# Edits to an antibody Fv against a YchJ family protein

The surface covered by this antibody Fv is mostly β-strand, bordered by loops and part of a helix, and it mixes aromatic patches with charged side chains. It belongs to a YchJ family protein from Actinomycetes, and the sequence shown may be one domain of that protein. All structures and outcomes here are computed predictions, untested by experiment.

Target: MAPTAERLMRSRFTAFARNDIDHLLRSWHPSTRPALLEPYAGLRWYRLDILRTERGGPFDRDGVVEFRAFHKGDRVGEQHEVSSFVREDGAWFYVAAF

Starting binder: VH: EVKLVESGGGLVKPGGSLKLSCAASGFTSGLLLMSWIRQTPEKRLEWVATILTGGTKGYYPDSVKGRFTISKDNARNTLYLQMSSLRSGDTALYYCTRDENLLHSPVVWGQGTTVTVSS VL: DVLMTQTPLSLPVSLGDQASISCRSSQSLSPFSPNRELEWYLQKPGQSPKLLIYKVSNRASGVPDRFSGSGSGTDFTLKISRVEAEDLGVYYCFQLRSLPFTFGSGTKLEIK

Backbone model:
């Protein structure tokens, strides 16, 4: 289990890079979890830059992680995202991005 | 039912300042993502600013970064957009929107308030 | 910035026709979420935009089932199976996957 929202985000990035669907679904909060998750196989994820966190520590109830994630496919691209997380029953879960 | 009412629009000269307000009512749950979206006279929609209700940081496109500040007064359930160094390109109908991000449904839009920047 | 390219810019139809509107992004929208963060809006004359489709393919509450959204990666489509007069207006796609958030330029659905 990840001790912080940032550590969960890093583990989810690795899961996307390795198409580890089980980790992605288990770490997804039930309120926002998709019924079906199909990987997009045209991308290779190679870099994650954590830009900022707001709360998300071991004893916080929620957190925000701002990051850039970098990928290659037909083109090099990046995804600049702000994601929200909650901690329930001692475990961190991904909720949503904006 | 969530309802959003914008106010504070008007005519300003280039370089001027204006503060828009959005009074929000009826929201009931979850994370709230509130935004300002504008529609230009050419009918293009442009994202202007976003704030997560529990957060303190606003997010902006480069076209307004450093000139516009989004903020919220939780006690008044009101979203603000402080605009400064206004340019003719900022002329638009400014909408306030509310989105519970992934709980989704609904995204609520106000009726908008008009900002005209003209000499 | 992610550029959203809509085609066509104008789509003349007869009532009862099928209509299809395309939105293409300059980079993939999907890697960290299940085909979401792309929305479709309809703006009727004199009204605020109204959400039709969220997460690529989910109809918003109250949206008739003649509207459907699909797509992944960089290519997204809104279809209307039988156009009615109340469907006329300007359609916009909107990506909320990557900052800054960006709209397509709009597609005007109008009577032929």
């Amino acid at each position: 289990m990840a001790p912080t929202a940032e550590r969960l985000m890093r583990s989810r990035f690795t899961a996307f890079a390795r198409n580890d669907i089980d980790h992605l679904l288990r770490s997804w909060h039930p309120s926002t979890r998709p019924a079906l998750l199909e990987p997009y196989a045209g991308l290779r994820w190679y870099r994650l830059d954590i830009l900022r966190t707001e709360r998300g520590g071991p004893f916080d109830r929620d957190g925000v992680v701002e990051f850039r994630a970098f990928h290659k496919g037909d083109r090099v691209g990046e995804q600049h995202e702000v994601s929200s997380f909650v901690r329930e029953d001692g475990a961190w879960f991904y909720v949503a991005a904006f | 039912e969530v309802k959003l009412v914008e106010s504070g629009g008007g005519l300003v000269k280039p370089g001027g300042s204006l503060k828009l307000s959005c009074a929000a009512s009826g929201f009931t749950s979850g994370l709230l993502l509130m935004s300002w979206i504008r529609q230009t006279p050419e009918k293009r929609l442009e994202w202007v600013a976003t704030i997560l209700t529990g957060g303190t940081k606003g997010y902006y496109p480069d076209s307004v970064k450093g000139r516009f500040t989004i903020s919220k007064d939780n006690a008044r359930n009101t979203l603000y957009l402080q605009m400064s160094s206004l340019r003719s390109g900022d002329t638009a109908l400014y909408y306030c929107t509310r989105d519970e991000n992934l709980l989704h449904s609904p995204v609520v839009w106000g009726q908008g308030t008009t900002v005209t920047v003209s000499s | 910035d992610v550029l959203m390219t809509q085609t066509p810019l104008s789509l003349p139809v007869s009532l009862g026709d099928q209509a299809s509107i395309s939105c293409r992004s300059s980079q993939s929208l999907s890697p960290f979420s299940p085909n979401r963060e792309l929305e479709w809006y309809l703006q009727k004359p004199g009204q605020s935009p109204k959400l039709l489709i969220y997460k690529v393919s989910n109809r918003a509450s109250g949206v008739p089932d003649r509207f459907s959204g699909s797509g992944s990666g960089t290519d997204f489509t809104l279809k209307i199976s039988r156009v009615e007069a109340e469907d006329l207006g300007v359609y916009y796609c909107f990506q909320l996957r990557s900052l800054p958030f960006t709209f397509g330029s709009g597609t005007k659905l109008e009577i032929k």

Binder residues carry H: or L: for the heavy or light chain and are numbered sequentially along each; target residues have no prefix. Initially, CDR-L1 lies against F16 and W45, CDR-L3 follows the strand around H80, and CDR-H2 reaches R52 and F98. Each mutant is made from, and compared with, the current lead, at first the starting binder.

## S to N at L:33, F to R at L:101

Carrying S to N at position L:33 and F to R at position L:101, the binder is probably stronger than the starting design. In CDR-L1, serine only grazes F16 and W28, whereas asparagine hydrogen-bonds to R12 and rests against F16 and Y94. Both residues at L:101, in CDR-L3, touch F98. The longer reach of the amide may help, but the edits are not separated. Both are kept.

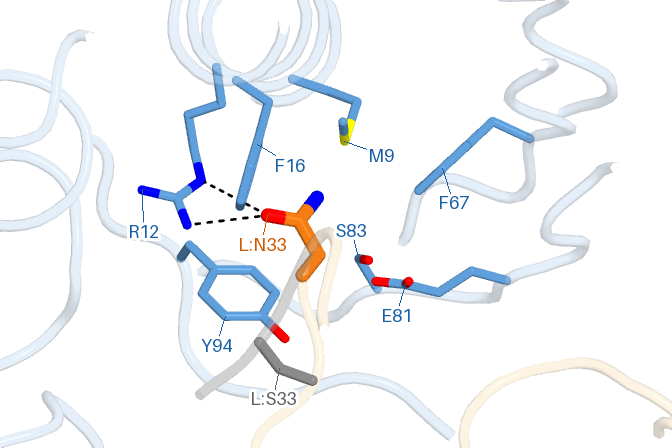
S to N at position L:33 near R12, F16 and Y94, with the old side chain gray, the new one orange and target residues blue. Throughout, dashed lines are the polar contacts of just the one model drawn; the description keeps to bonds found in a majority of the models.

## L to R at H:33

Under L to R at position H:33, predicted affinity falls. Both side chains meet F98 from CDR-H1, but arginine brings a charge to a nonpolar contact and finds no acidic partner, a plausible cost. Leucine stays.

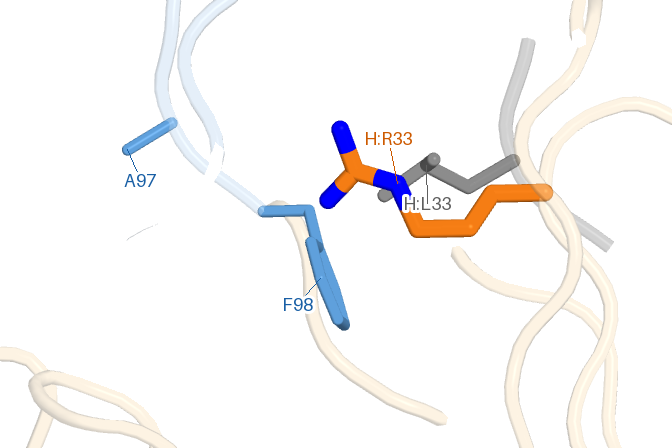
L to R at position H:33 beside A97 and F98.

## T to H at H:56

When T to H at position H:56 is introduced, the modelled complex is about as tight as before. This CDR-H2 residue loses its side-chain hydrogen bond to E54 but keeps the backbone one, suggesting that the hydroxyl is dispensable. Threonine is retained.

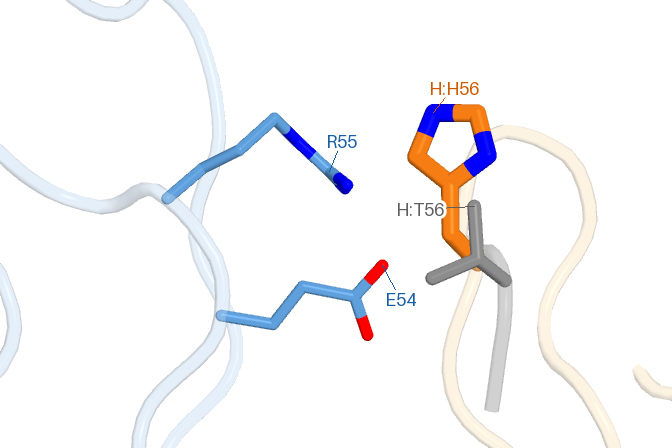
T to H at position H:56 beside E54 and R55.

## G to E at H:54, S to Y at L:98

With G to E at position H:54 and S to Y at position L:98, the binder is predicted to be weaker. Glutamate keeps the backbone bond to R55 without adding a salt bridge. Tyrosine gives up serine's hydrogen bond to the H80 backbone and only brushes Q79, which may explain the decline. Neither edit is kept.

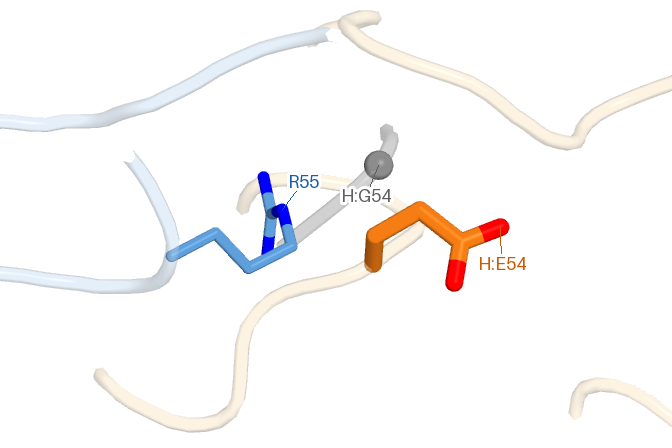
G to E at position H:54 beside R55.

## G to K at H:58

Under G to K at position H:58, expected affinity drops sharply. The glycine lies in CDR-H2 just within reach of R52, and the mutant cannot be placed reliably on the target. Crowding, charge repulsion or backbone strain could be responsible, but no contacts are available to decide. Glycine stays.

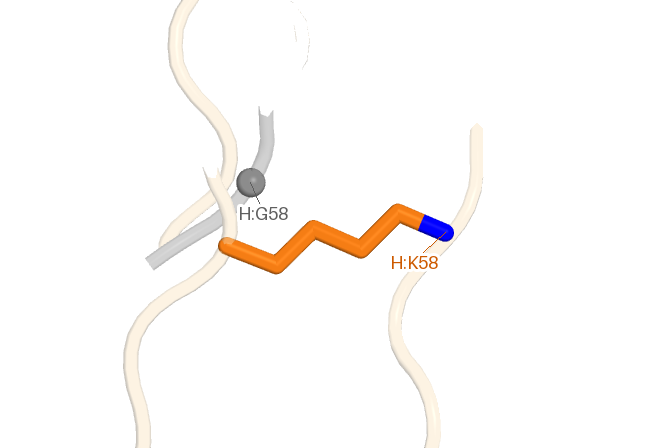
G to K at position H:58, with no target residue near enough to draw.

## K to Q at H:57, F to V at L:32

When K to Q at position H:57 and F to V at position L:32 are introduced, predicted binding is essentially unchanged. Glutamine replaces a like-charge approach to R52 with hydrogen bonds to R52, T53 and E54. Valine still touches F16 and W45 but loses the ring's contacts with M9, F13, F67 and Q79. A gain and a loss may cancel; the current lead stands.

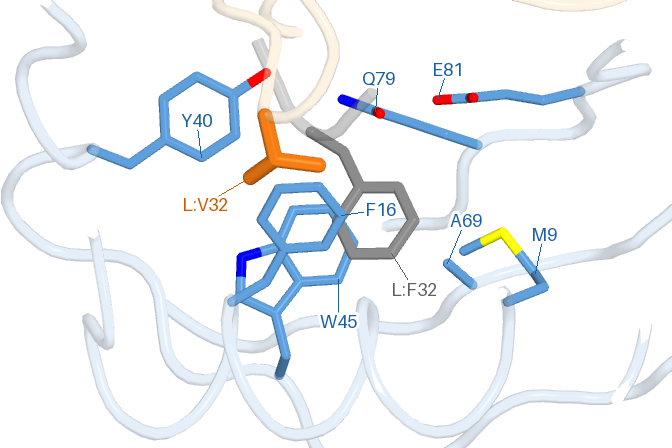
F to V at position L:32 among F16, Y40, W45 and Q79.

## R to P at L:101

Carrying R to P at position L:101, the binder probably matches the current lead. Proline makes no lasting target contact, so arginine's contact with F98 appears to contribute little. Arginine remains.

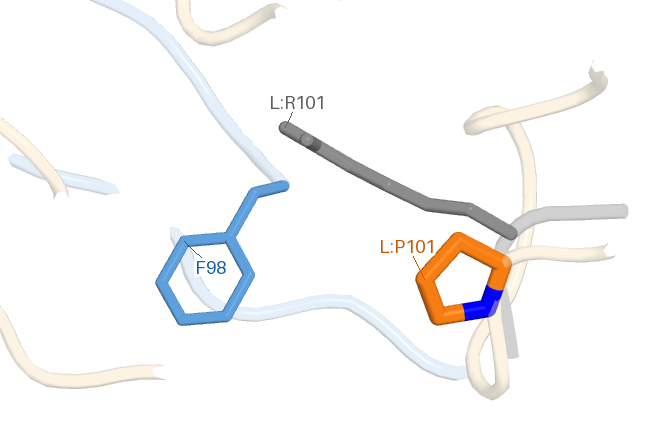
R to P at position L:101 near F98.

## L to V at H:52, Y to K at H:59

Under L to V at position H:52 and Y to K at position H:59, predicted affinity falls steeply. In the current lead, leucine covers V64 and F98, and tyrosine covers E66, V82 and F98. The mutant has no reliable bound structure. Thinning this nonpolar cover may be the cause, though neither edit can be singled out. Both are dropped.

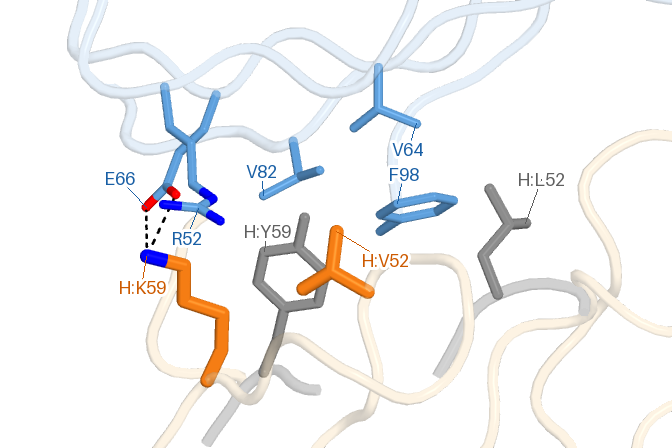
L to V at position H:52 and Y to K at position H:59 near V64, V82 and F98.

## R to A at L:97

When R to A at position L:97 is introduced, the modelled complex is tighter. Arginine in CDR-L3 lies along Q79 and hydrogen-bonds to it, whereas alanine scarcely reaches Q79 or E81. Meanwhile L:S28 gains contact with Y40, L:P34 meets W28, and L:N33 hydrogen-bonds to Y94. Removing the long side chain may let CDR-L1 settle. This mutant becomes the current lead.

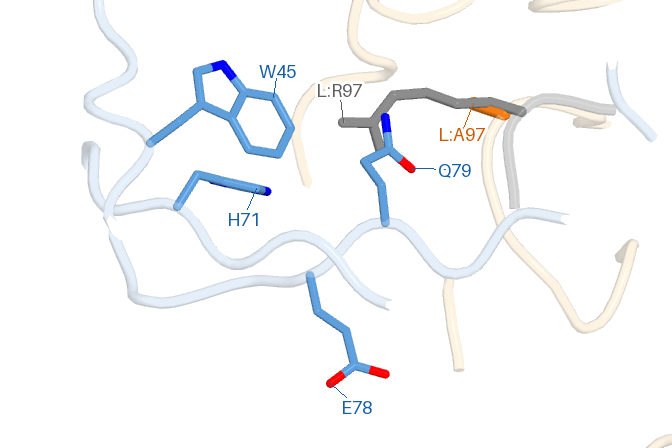
R to A at position L:97 near W45, H71 and Q79.

## L to F at L:99, R to F at L:101

With L to F at position L:99 and R to F at position L:101, the binder is probably weaker. L:F99 keeps the backbone pairing with H80 and extends to E81 and V82, while L:F101 touches F98 as arginine does. The added contacts do not explain the decline, although H:G58 loses a backbone bond to R52. Both edits are discarded.

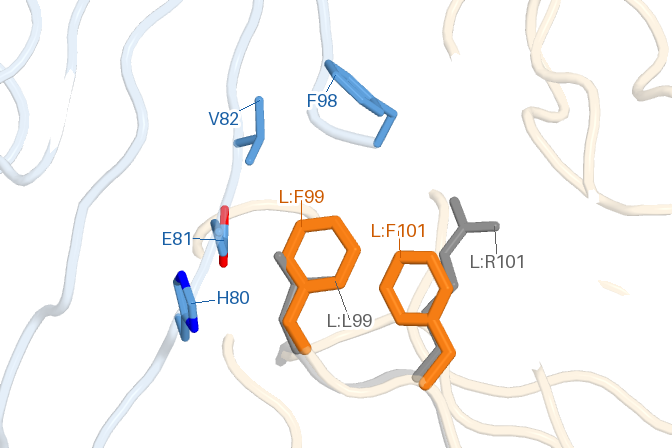
L to F at position L:99 and R to F at position L:101 near H80, V82 and F98.

## R to Y at L:36, A to H at L:97

Under R to Y at position L:36 and A to H at position L:97, computed affinity moves downward. In CDR-L1, arginine skims target A97 and tyrosine has no stable contact. Histidine lies against Q79 and bonds to it through the backbone, but L:S28 leaves Y40. Renewed bulk at L:97 is one possible cause. Neither edit is adopted.

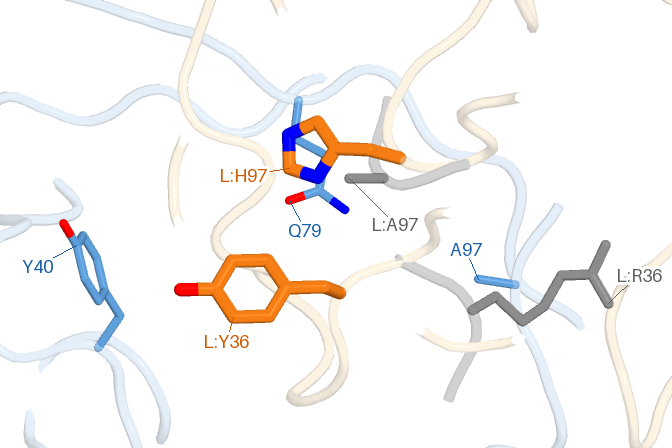
R to Y at position L:36 and A to H at position L:97 near Y40, Q79 and A97.

## A to D at L:97, R to T at L:101

When A to D at position L:97 and R to T at position L:101 are introduced, the complex is predicted to be about as stable. L:D97 makes a backbone bond to Q79, threonine loses touch with F98, and H:H104 in CDR-H3 gains a hydrogen bond to S84. A short side chain seems acceptable at L:97 even when charged. The current lead is unchanged.

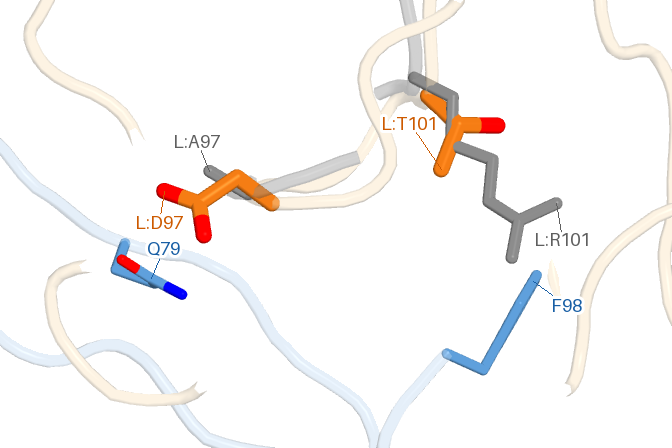
A to D at position L:97 and R to T at position L:101 near Q79 and F98.

## L to E at H:102, P to Y at L:31

Carrying L to E at position H:102 and P to Y at position L:31, the binder is probably stronger. Neither residue at H:102, in CDR-H3, holds a target contact. Proline only skirts F16 and Y40, while tyrosine lies against Y40, L43, W45 and H71. A large ring plausibly suits this aromatic patch, though its effect is not isolated. Both edits carry forward.

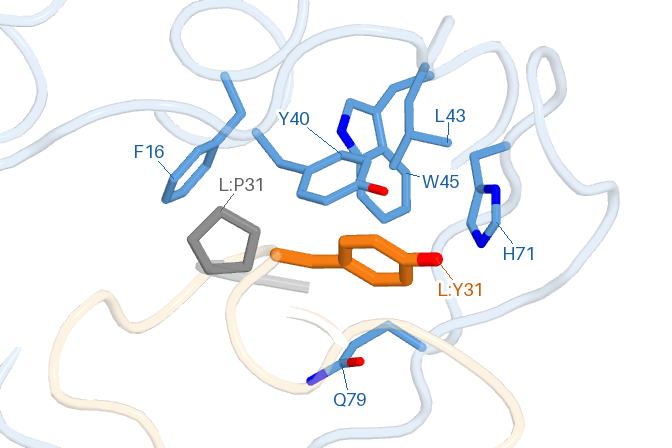
P to Y at position L:31 among Y40, L43, W45 and H71.

## L to I at H:33

Under L to I at position H:33, predicted affinity hardly moves. Isoleucine meets F98 as leucine does, consistent with nonpolar character mattering more here than branching. Leucine is kept.

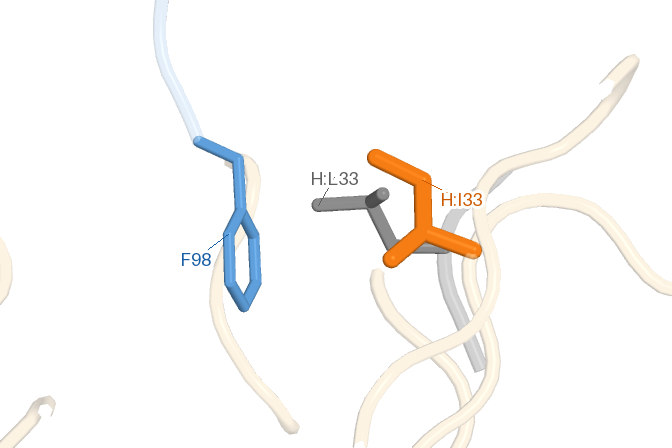
L to I at position H:33 beside F98.

## Y to R at H:59

When Y to R at position H:59 is introduced, modelled binding is about the same. Tyrosine touches R52, E66 and V82; arginine forms a salt bridge with E54 and touches V82 and F98. The binder shifts, gaining CDR-H1 contacts while losing others in CDR-H2, perhaps an even trade. Tyrosine stays.

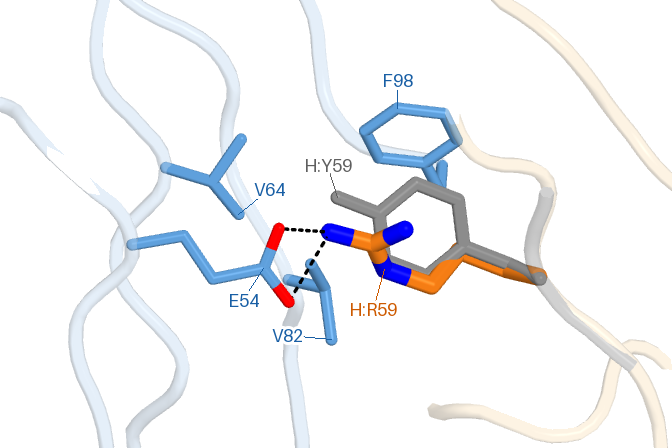
Y to R at position H:59 near E54, V82 and F98, with the old binder superposed on the new pose.

## Q to A at L:27, S to Q at L:98

With Q to A at position L:27 and S to Q at position L:98, the binder is expected to be weaker. The original side chains hydrogen-bond to the backbone of E78 and H80, respectively. Alanine loses contact and the new glutamine merely leans on Q79, so either lost bond could matter. Neither edit is kept.

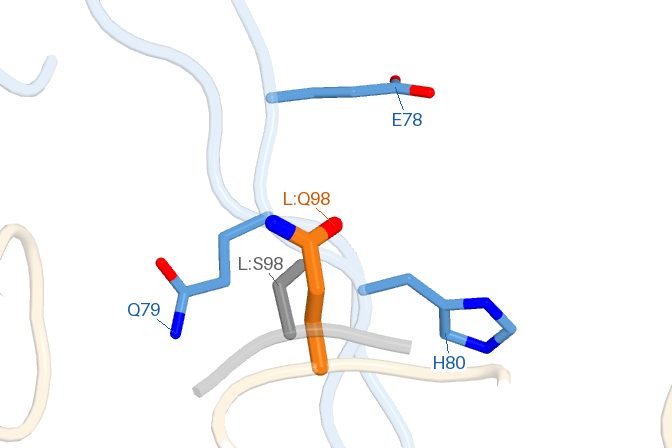
S to Q at position L:98 beside E78, Q79 and H80.

## F to Y at L:32

Under F to Y at position L:32, predicted affinity declines. Phenylalanine nestles among F16, W45, F67, A69 and Q79, whereas tyrosine touches only F16 and L37. The largely nonpolar pocket probably cannot accommodate the hydroxyl, displacing the ring. Phenylalanine remains.

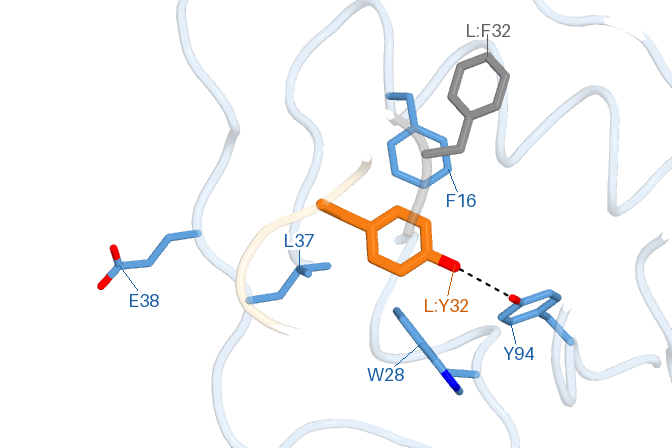
F to Y at position L:32 near F16, W28 and L37, with the old binder superposed on the new pose.

## K to N at H:57

When K to N at position H:57 is introduced, the predicted complex is tighter. Asparagine keeps contact with R52 without lysine's like charge, and adds contact and a backbone bond with E54. Relief of repulsion is a likely reason, and fits the glutamine mutant if its accompanying valine offset a gain. The edit is kept.

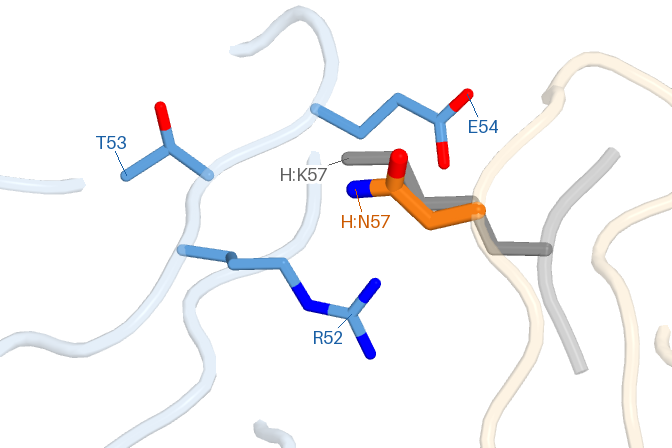
K to N at position H:57 beside R52, T53 and E54.

## The final design and what the target favors

This last mutant is the best overall and is predicted to bind far better than the starting design. It carries H:N57, H:E102, L:Y31, L:N33, L:A97 and L:R101.

Final binder: VH: EVKLVESGGGLVKPGGSLKLSCAASGFTSGLLLMSWIRQTPEKRLEWVATILTGGTNGYYPDSVKGRFTISKDNARNTLYLQMSSLRSGDTALYYCTRDENELHSPVVWGQGTTVTVSS VL: DVLMTQTPLSLPVSLGDQASISCRSSQSLSYFNPNRELEWYLQKPGQSPKLLIYKVSNRASGVPDRFSGSGSGTDFTLKISRVEAEDLGVYYCFQLASLPRTFGSGTKLEIK

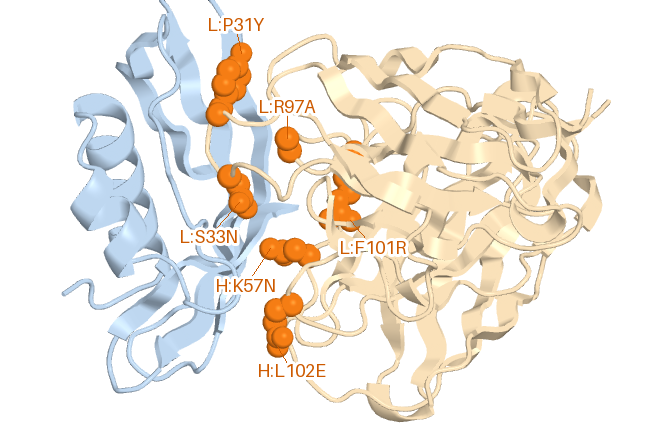
The final complex, with the target pale blue, the binder pale orange and side chains differing from the start as orange spheres.

In CDR-L1, the predictions favor phenylalanine at L:32 in the pocket lined by F16, W45 and F67, flanked by tyrosine at L:31 against Y40 and L43 and asparagine at L:33 near Y94. Along E78 to H80, they favor a short side chain at L:97, hydrogen bonds from L:Q27 and L:S98, and backbone pairing by L:L99. Around F98 they favor aliphatic residues at H:33 and H:52 and tyrosine or arginine at H:59, while L:101 is permissive. Beside R52, they favor a neutral amide at H:57 and glycine at H:58.

The predictions argue against arginine at H:33, lysine at H:57 or H:58, and tyrosine at L:32. Larger residues at L:98 or L:99, and valine at H:52 with lysine at H:59, are also disfavored, although that evidence comes only from paired edits.